# Tuning a helical minibinder against a cupin protein

The target is a Cupin type-2 domain-containing protein from unclassified Candidatus Rokubacteria.

Target sequence: MADKRVFLEAEVPFTPMAWGQTKVLVGTTPGGGADRLYVAITEYLPRMGHAMHSHAEDDEIMVIVSGKGYTLSDGVRQDLGPGTVVHIPAGCAHENVPVGDTPLRAIIIKAKLGTLGPEPPQGGSR

Starting binder: SVDYNFSPEDMALLNELSDYRLDYMEYGDKAAFERAKEIVRQLTPKQRKTYKKILADLEKMMNQ

Folding the sequences together gives this model.
Amino acid sequence: MADKRVFLEAEVPFTPMAWGQTKVLVGTTPGGGADRLYVAITEYLPRMGHAMHSHAEDDEIMVIVSGKGYTLSDGVRQDLGPGTVVHIPAGCAHENVPVGDTPLRAIIIKAKLGTLGPEPPQGGSR
Amino acid sequence: SVDYNFSPEDMALLNELSDYRLDYMEYGDKAAFERAKEIVRQLTPKQRKTYKKILADLEKMMNQ
């Protein structure tokens, strides 16, 4: 697995969480992985707990693959279904709630901000 | 409107544990991993039984 850049997501096992399960497809690992990208498949499972989450440093994109649900953010409910794209800005608290008896399944994408260099280059403009 | 059998106290603790585990998975944050282990060390026997599947996964991560 550490040597592969092409693989089936179905071969990656889920890690259980309080609200469902998630699995890292691309991410940071010691000595490997992607330093600037995080990609996971996450399932919010029916009849499990859920909590408000925020991520102080990085924006998150959710692309809903299957299932139905809604997100709650700043008291606003927005419905989720297959093909829905959600941008969750850094620091924005949100909660994702599945509806019905099937998992709310999403692809999670984060661009992980690296450490900036000492200073930006002078004179170069684009 | 949670149907799962976790109490509010259990959910708060499990969510904190999940956040540290995610920080480790997403960023390789070893300090977050150590905090997750600290939470596990403080669990009561009842909590350990209740959270067994999650704890087994954490132990698997620790042995890699």
């Amino acid at each position: 697995m550490a040597d592969k850049r092409v693989f089936l997501e179905a071969e990656v096992p889920f890690t259980p969480m309080a609200w469902g399960q998630t699995k890292v497809l691309v991410g940071t690992t010691p000595g490997g992985g992607a330093d600037r990208l995080y990609v996971a498949i996450t399932e919010y499972l029916p009849r499990m707990g859920h909590a408000m989450h925020s991520h102080a440093e990085d924006d998150e994109i959710m692309v809903i693959v299957s299932g139905k649900g809604y997100t709650l953010s700043d008291g606003v409910r927005q419905d989720l279904g297959p093909g829905t794209v959600v941008h969750i800005p850094a620091g924005c608290a949100h909660e994702n709630v599945p509806v019905g008896d099937t998992p709310l399944r999403a692809i999670i994408i984060k661009a992980k901000l690296g450490t900036l260099g000492p200073e930006p280059p002078q004179g170069g403009s684009r | 409107s949670v149907d799962y059998n976790f109490s509010p106290e259990d959910m708060a603790l499990l969510n904190e544990l999940s956040d540290y585990r995610l920080d480790y998975m997403e960023y390789g944050d070893k300090a977050a991993f150590e905090r997750a282990k600290e939470i596990v060390r403080q669990l009561t026997p009842k909590q350990r039984k209740t959270y067994k599947k999650i704890l087994a996964d954490l132990e698997k991560m620790m042995n890699q």

Every structure and outcome here was computed, and none was measured.

## Design 1: D3S/E26D/Y27P

In the binder's first helix, Glu26 lay against target Tyr38, formed a salt bridge with Lys110 and made a backbone hydrogen bond to Lys112. Binder Tyr27 met target Asp58 and Lys112, while Asp3, in the opening loop, grazed target Arg47.

The variant's predicted affinity came out behind the starting design's. No reliable pose emerged, but proline may have distorted the helix, and aspartate has less reach than glutamate.

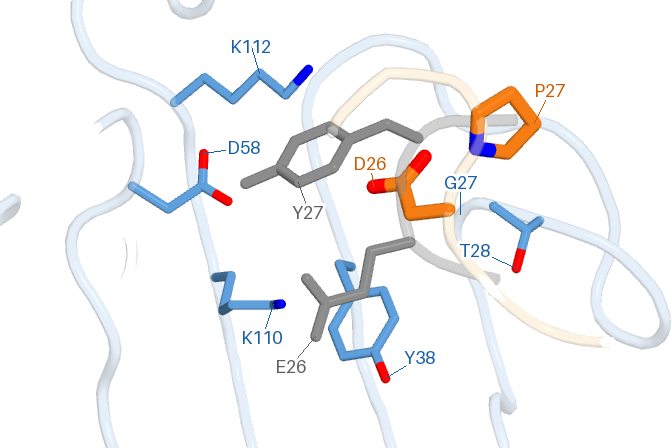
E26D and Y27P near target Tyr38, Asp58, Lys110 and Lys112, with old side chains gray, new ones orange and target residues blue. In every panel, a dashed line is a polar contact in that particular model; the description keeps to bonds found in a majority of the models.

## Design 2: S18L/E26R

In helix 1, Ser18 brushed target Met17, Ala18 and Trp19, and Glu26 paired with target Lys110.

In a word, the prediction was worse. The binder's placement was uncertain, though arginine facing lysine would plausibly turn attraction into repulsion.

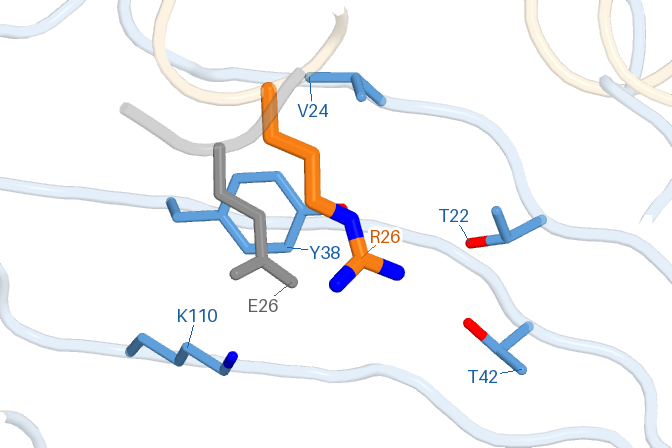
E26R overlaid on the earlier pose, near target Tyr38 and Lys110.

## Design 3: R21M/M62Q

Arg21, in helix 1, rested on target Met17 and hydrogen-bonded to the Pro16 backbone. Binder Met62, in helix 3, had no lasting target contact.

With R21M/M62Q, predicted affinity rose sharply, making this the current lead. Met21 stayed on target Met17, Gln62 skimmed target Pro30 and Gly31, and the binder shifted, its Met11 leaving target Ala18 and Gly49. Nonpolar packing may suit this patch better than a charged group, although either mutation could have contributed.

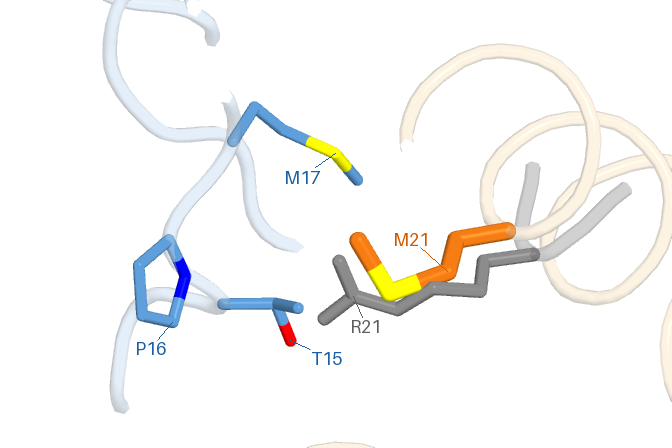
R21M beside target Thr15, Pro16 and Met17.

## Design 4: Y4R/N15L

The binder's loop residue Tyr4 leaned on target Arg47 and Met48. Asn15, in helix 1, only just reached target Ala18, Trp19 and His50.

The expected effect on affinity was beneficial, and both mutations joined the current lead. Arg4 retained target Met48, Leu15 settled against target Ala18 and His50, and Tyr27 gained packing on target Asp58. Leucine's closer nonpolar fit is a plausible explanation, though it was not tested alone.

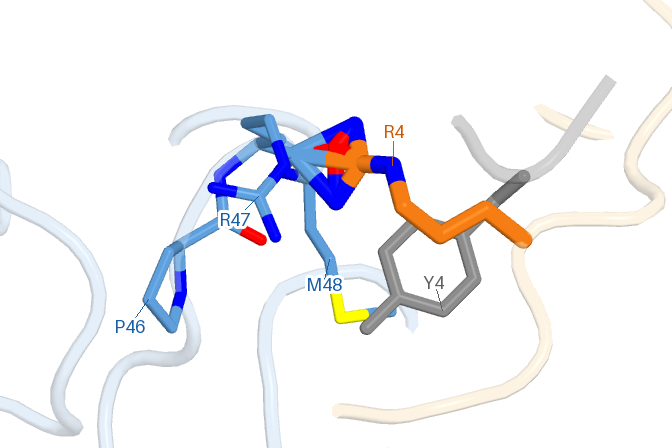
Y4R beside target Pro46, Arg47 and Met48.

## Design 5: M25L/Y27K

Binder Met25 covered target strand residues Thr15, Thr22 and Val24. Tyr27 hydrogen-bonded to target Asp58 and lay against both it and Lys112.

M25L/Y27K probably impaired binding, according to the prediction. Leu25 gained a backbone hydrogen bond to target Thr28 but packed against only Val24, while Lys27 merely grazed target Glu57. Both replacements seemed to cover less of the target.

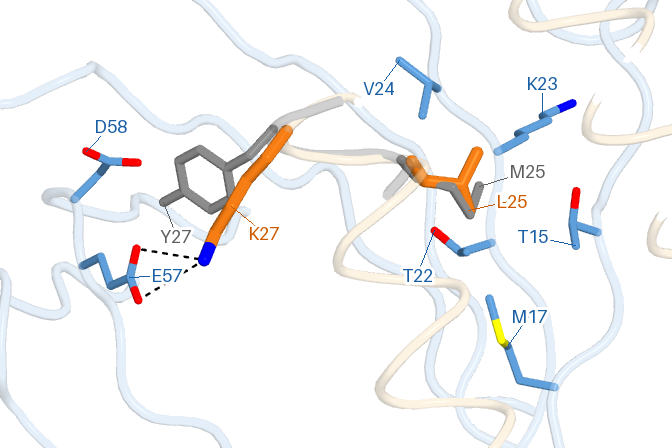
M25L and Y27K with target Thr22, Val24, Glu57 and Asp58.

## Design 6: D19R/Q64F

Asp19, in helix 1, had no consistent target partner, and the binder's terminal Gln64 lightly touched target Met1 and Pro30.

Set against the current lead, computed affinity came out far behind. There was no dependable pose, and the sparse original contacts did not explain the drop.

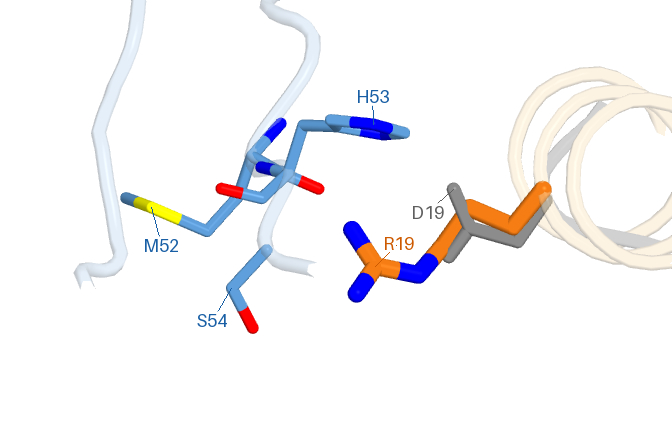
D19R overlaid on the earlier pose, near target Met52, His53 and Ser54.

## Design 7: Y27E/I54N

Binder Tyr27 engaged target Asp58 and Lys112, while Ile54, in helix 3, sat on target Pro16.

The short verdict from the prediction was much worse. The pose was unresolved, but glutamate could repel target Asp58, and polar asparagine would be a poor partner for the proline ring.

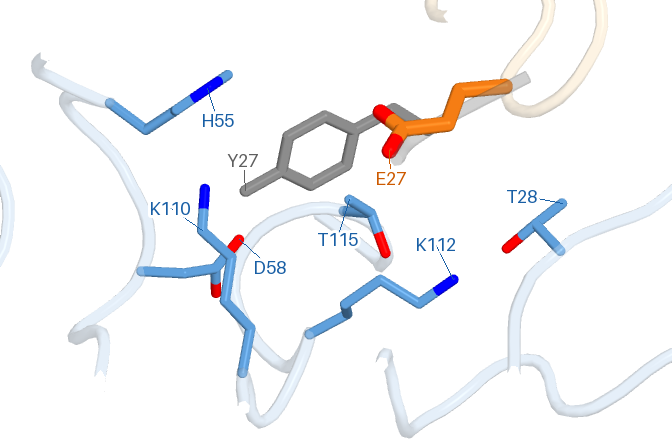
Y27E overlaid on the earlier pose, near target Asp58 and Lys112.

## Design 8: Y51K/L58A

In helix 3, Tyr51 made no persistent target contact and Leu58 just brushed target Thr15.

With Y51K/L58A, modelled affinity fell steeply, and no clear pose emerged. Such light contacts explained little; perhaps these side chains supported the binder's own fold.

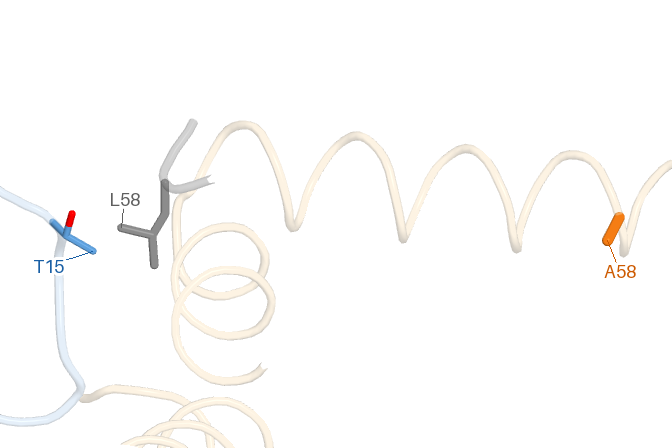
L58A overlaid on the earlier pose, beside target Thr15.

## Design 9: L14F/M21R

In helix 1, Leu14 skimmed target Ala18 and Met21 lay on target Met17.

The predicted effect on affinity was strongly detrimental. Phe14 still only skimmed Ala18, and Arg21 recovered its hydrogen bond to target Pro16. The binder shifted: its Leu55 and Leu58 gained packing, while its Arg4, Leu22 and Ile54 lost theirs. Together with design 3, this suggested that methionine suited position 21 better than arginine.

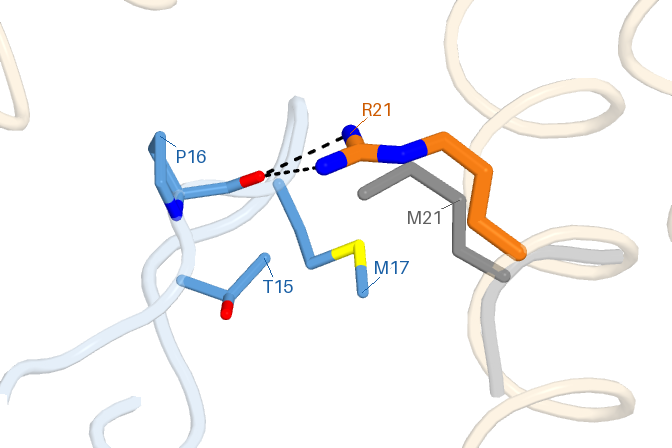
M21R beside target Thr15, Pro16 and Met17.

## Design 10: R4I/E26R

Binder Arg4 rested on target Met48. Glu26 held its salt bridge to target Lys110, along with contacts to Tyr38, His55 and Lys112.

R4I/E26R was predicted to weaken binding. Ile4 kept target Met48 and Arg26 kept target Tyr38, but Tyr27 lost its packing on target Asp58. Arg26 also put a positive charge near target Lys110, supporting the repulsion suspected in design 2.

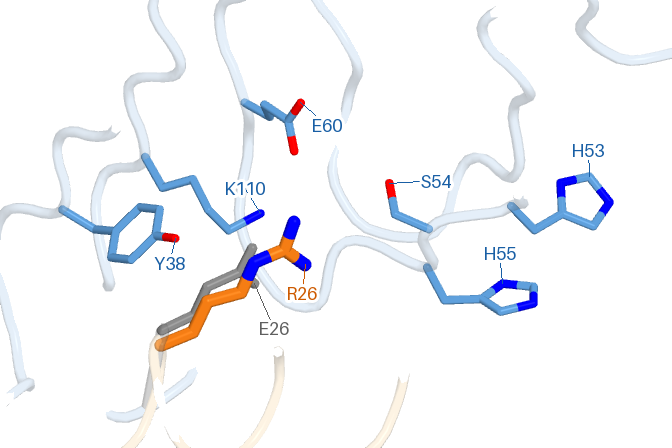
E26R near target Tyr38, His55 and Lys110.

## Design 11: E26I/T50R/Y51W

Binder Glu26 touched target Tyr38, His55, Lys110 and Lys112. In helix 3, neither Thr50 nor Tyr51 had a regular target partner.

The variant came out ahead in predicted affinity and became the current lead. Ile26 gave up the salt bridge and the bond to target His55, but preserved the packing and the backbone hydrogen bond. Trp51 covered target Pro16 and Met17, Arg50 grazed that proline, and Met11 regained target Gly49. Added nonpolar contact may have outweighed the lost polar bonds, though no single mutation could be credited.

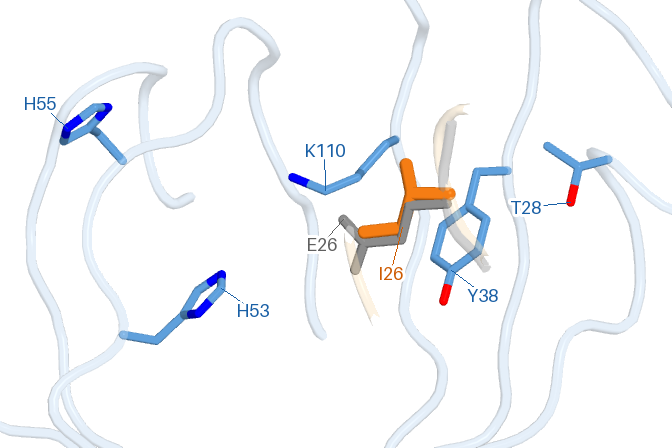
E26I near target Tyr38, His55 and Lys110.

## Design 12: Y24Q/I26P

Binder Tyr24 had no stable target contact. Ile26 lay against target Tyr38 and Lys110, its backbone bonded to Lys112.

Put briefly, the computed result was far worse. No trustworthy pose was found. Proline lacks the amide hydrogen that helices rely on, so it may have disrupted this end of helix 1.

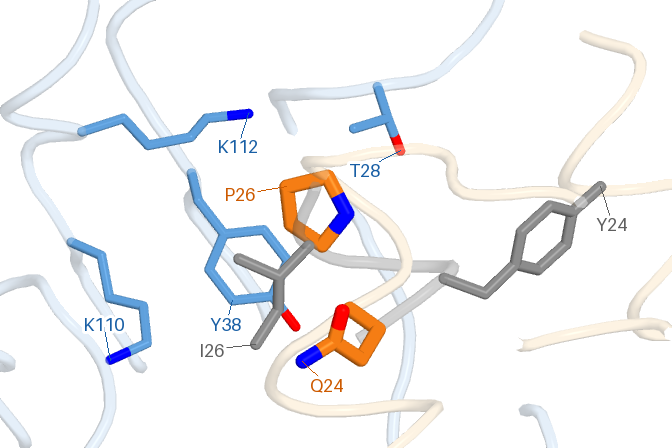
I26P and Y24Q overlaid on the earlier pose, near target Tyr38, Lys110 and Lys112.

## Design 13: L22Y/Q64S

Leu22, in helix 1, pressed on target Met17, while Gln64 brushed target Met1 and Pro30.

With L22Y/Q64S, expected affinity dropped heavily. Tyr22 met target Trp19 and Thr22 instead, and Ser64 found no lasting partner. The binder moved, losing contacts with target Gly49 and Lys112, perhaps because the ring was too bulky for leucine's place.

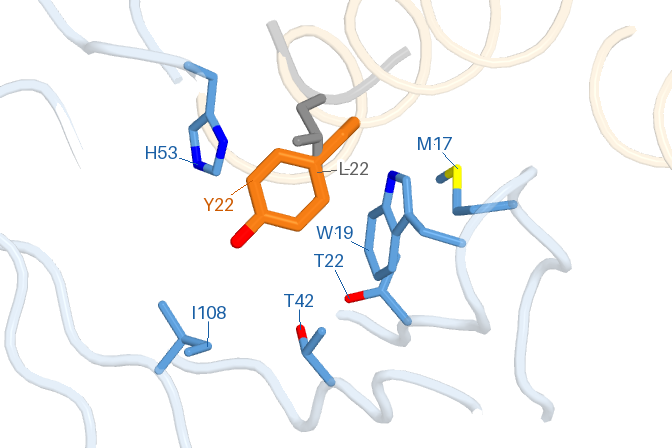
L22Y among target Met17, Trp19 and Thr22.

## Design 14: D19Q/L22D

Binder Asp19 lightly touched target His53, and Leu22 sat against target Met17.

The modelled effect on affinity was severely detrimental. Gln19 had no steady partner, and Asp22 lay on target Trp19. Although binder Met25 picked up Met17, packing on target Pro13, Gly49 and Asp58 disappeared. A charge was probably costly in this nonpolar spot.

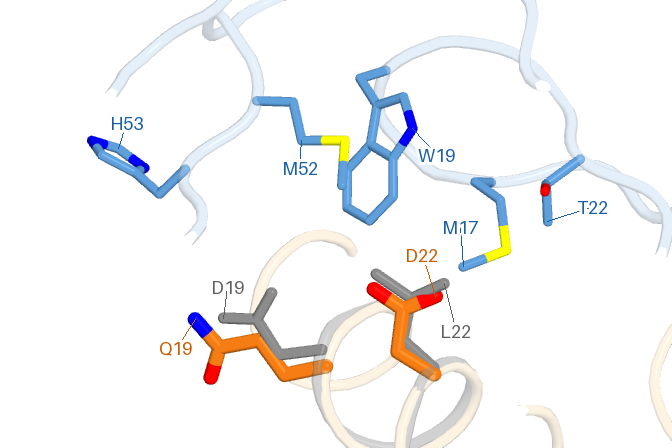
L22D and D19Q near target Met17, Trp19 and His53.

## Design 15: L15S/M21W

Binder Leu15 nestled against target Ala18, His50 and Ala51, and Met21 against target Met17.

L15S/M21W was predicted to impair binding greatly. Without a credible pose the cause remained open: serine may have left a gap, or tryptophan may have crowded the interface.

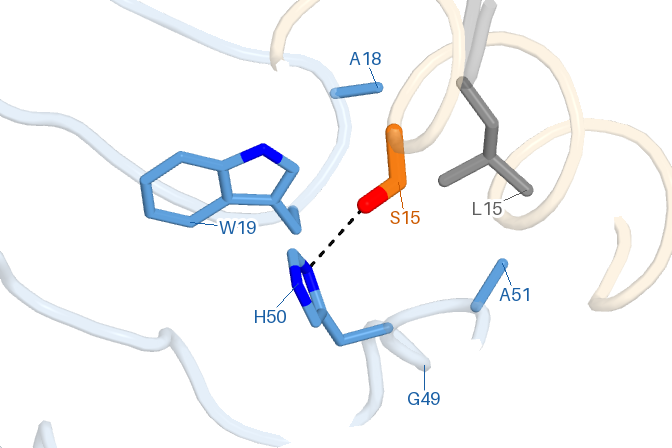
L15S near target Ala18, His50 and Ala51.

## Design 16: L14I/I26N

Binder Leu14 grazed target Ala18, while Ile26 engaged target Tyr38, Lys110 and Lys112.

Computed affinity trailed that of the current lead. Ile14 packed against target Ala18 and Asn26 hydrogen-bonded to target Tyr38, but contacts with target Gly49, Lys110 and Lys112 were lost. Asparagine may have lacked the carbon surface that isoleucine and glutamate offered Lys110.

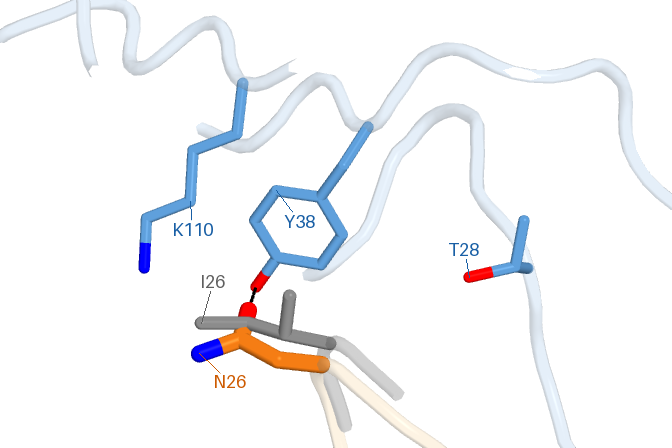
I26N near target Thr28, Tyr38 and Lys110.

## Design 17: D19S/I54M/N63V

Binder Ile54 rested on target Pro16, while Asp19 and Asn63 skimmed target His53 and Pro30, respectively.

The prediction, in short, was much worse. Met54 still touched target Pro16, but Ser19 and Val63 had no firm partners. Leu22 lost target Met17, and Met61 lost target Pro13. Those indirect losses may have mattered, though which mutation caused them was unclear.

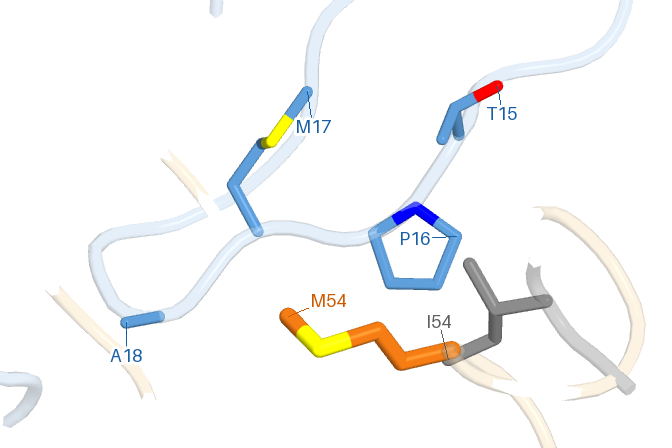
I54M beside target Pro16 and Met17.

## Design 18: L22A/L58N

Binder Leu22 lay on target Met17, and Leu58 on target Thr15.

With L22A/L58N, predicted affinity fell a long way. The binder could not be placed reliably, but shrinking one leucine and making the other polar plausibly loosened both helices' hold on this strand.

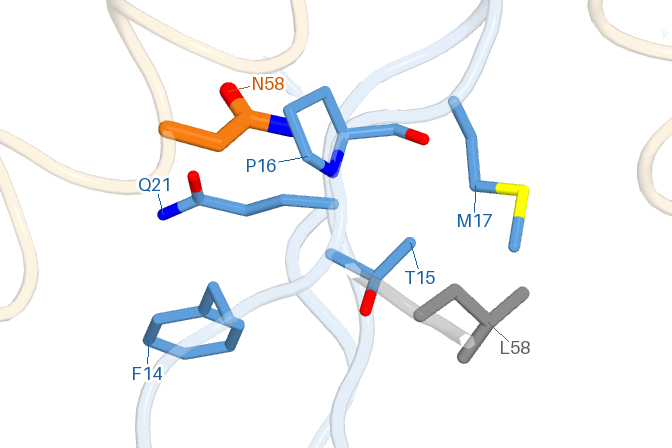
L58N overlaid on the earlier pose, near target Thr15, Pro16 and Met17.

## The best design and what the target wants

Design 11 was best overall, with predicted binding far better than the start's. It carried Y4R/N15L/R21M/E26I/T50R/Y51W/M62Q.

Final sequence: SVDRNFSPEDMALLLELSDYMLDYMIYGDKAAFERAKEIVRQLTPKQRKRWKKILADLEKMQNQ

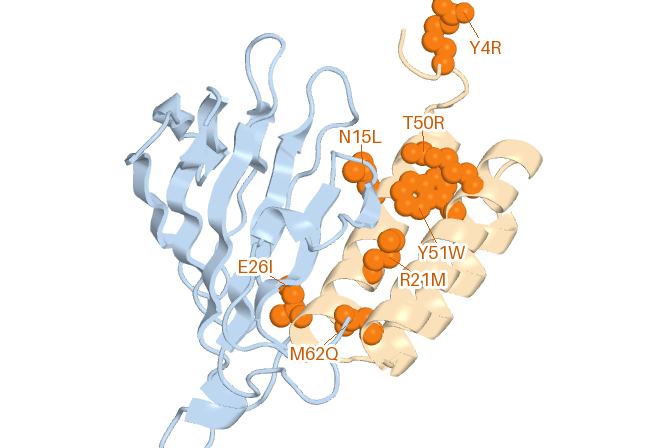
The final complex, with the target pale blue, the binder pale orange and side chains that differ from the start as orange spheres.

Mutations always came in groups, so preferences at single positions are inferences. The predictions favor a largely nonpolar face over the target's Pro13 to Ala18 stretch. In the confidently modelled final interface, binder Ser18, Met21, Leu22 and Trp51 surrounded target Met17, with Ser18 also bonding to the target's Ala18 backbone. From helix 3, Trp51 and Ile54 covered target Pro16, Leu58 met target Thr15, and Met61 met target Pro13.

On one flank, the predictions favor leucine at binder position 15 against target Ala18, His50 and Ala51, beside Met11 on target Gly49. On the other, they favor methionine at 25 for target Thr22 and Val24, isoleucine at 26 for target Tyr38 and Lys110, and a hydrogen-bonding tyrosine at 27 for target Asp58. A salt bridge to Lys110 appears dispensable.

They disfavor arginine or short polar side chains at binder position 26, proline at 26 or 27, and either charge at 27. Above all, they favor keeping positions 21 and 22 medium-sized and nonpolar: every design that moved away from methionine and leucine there was predicted to bind far more weakly.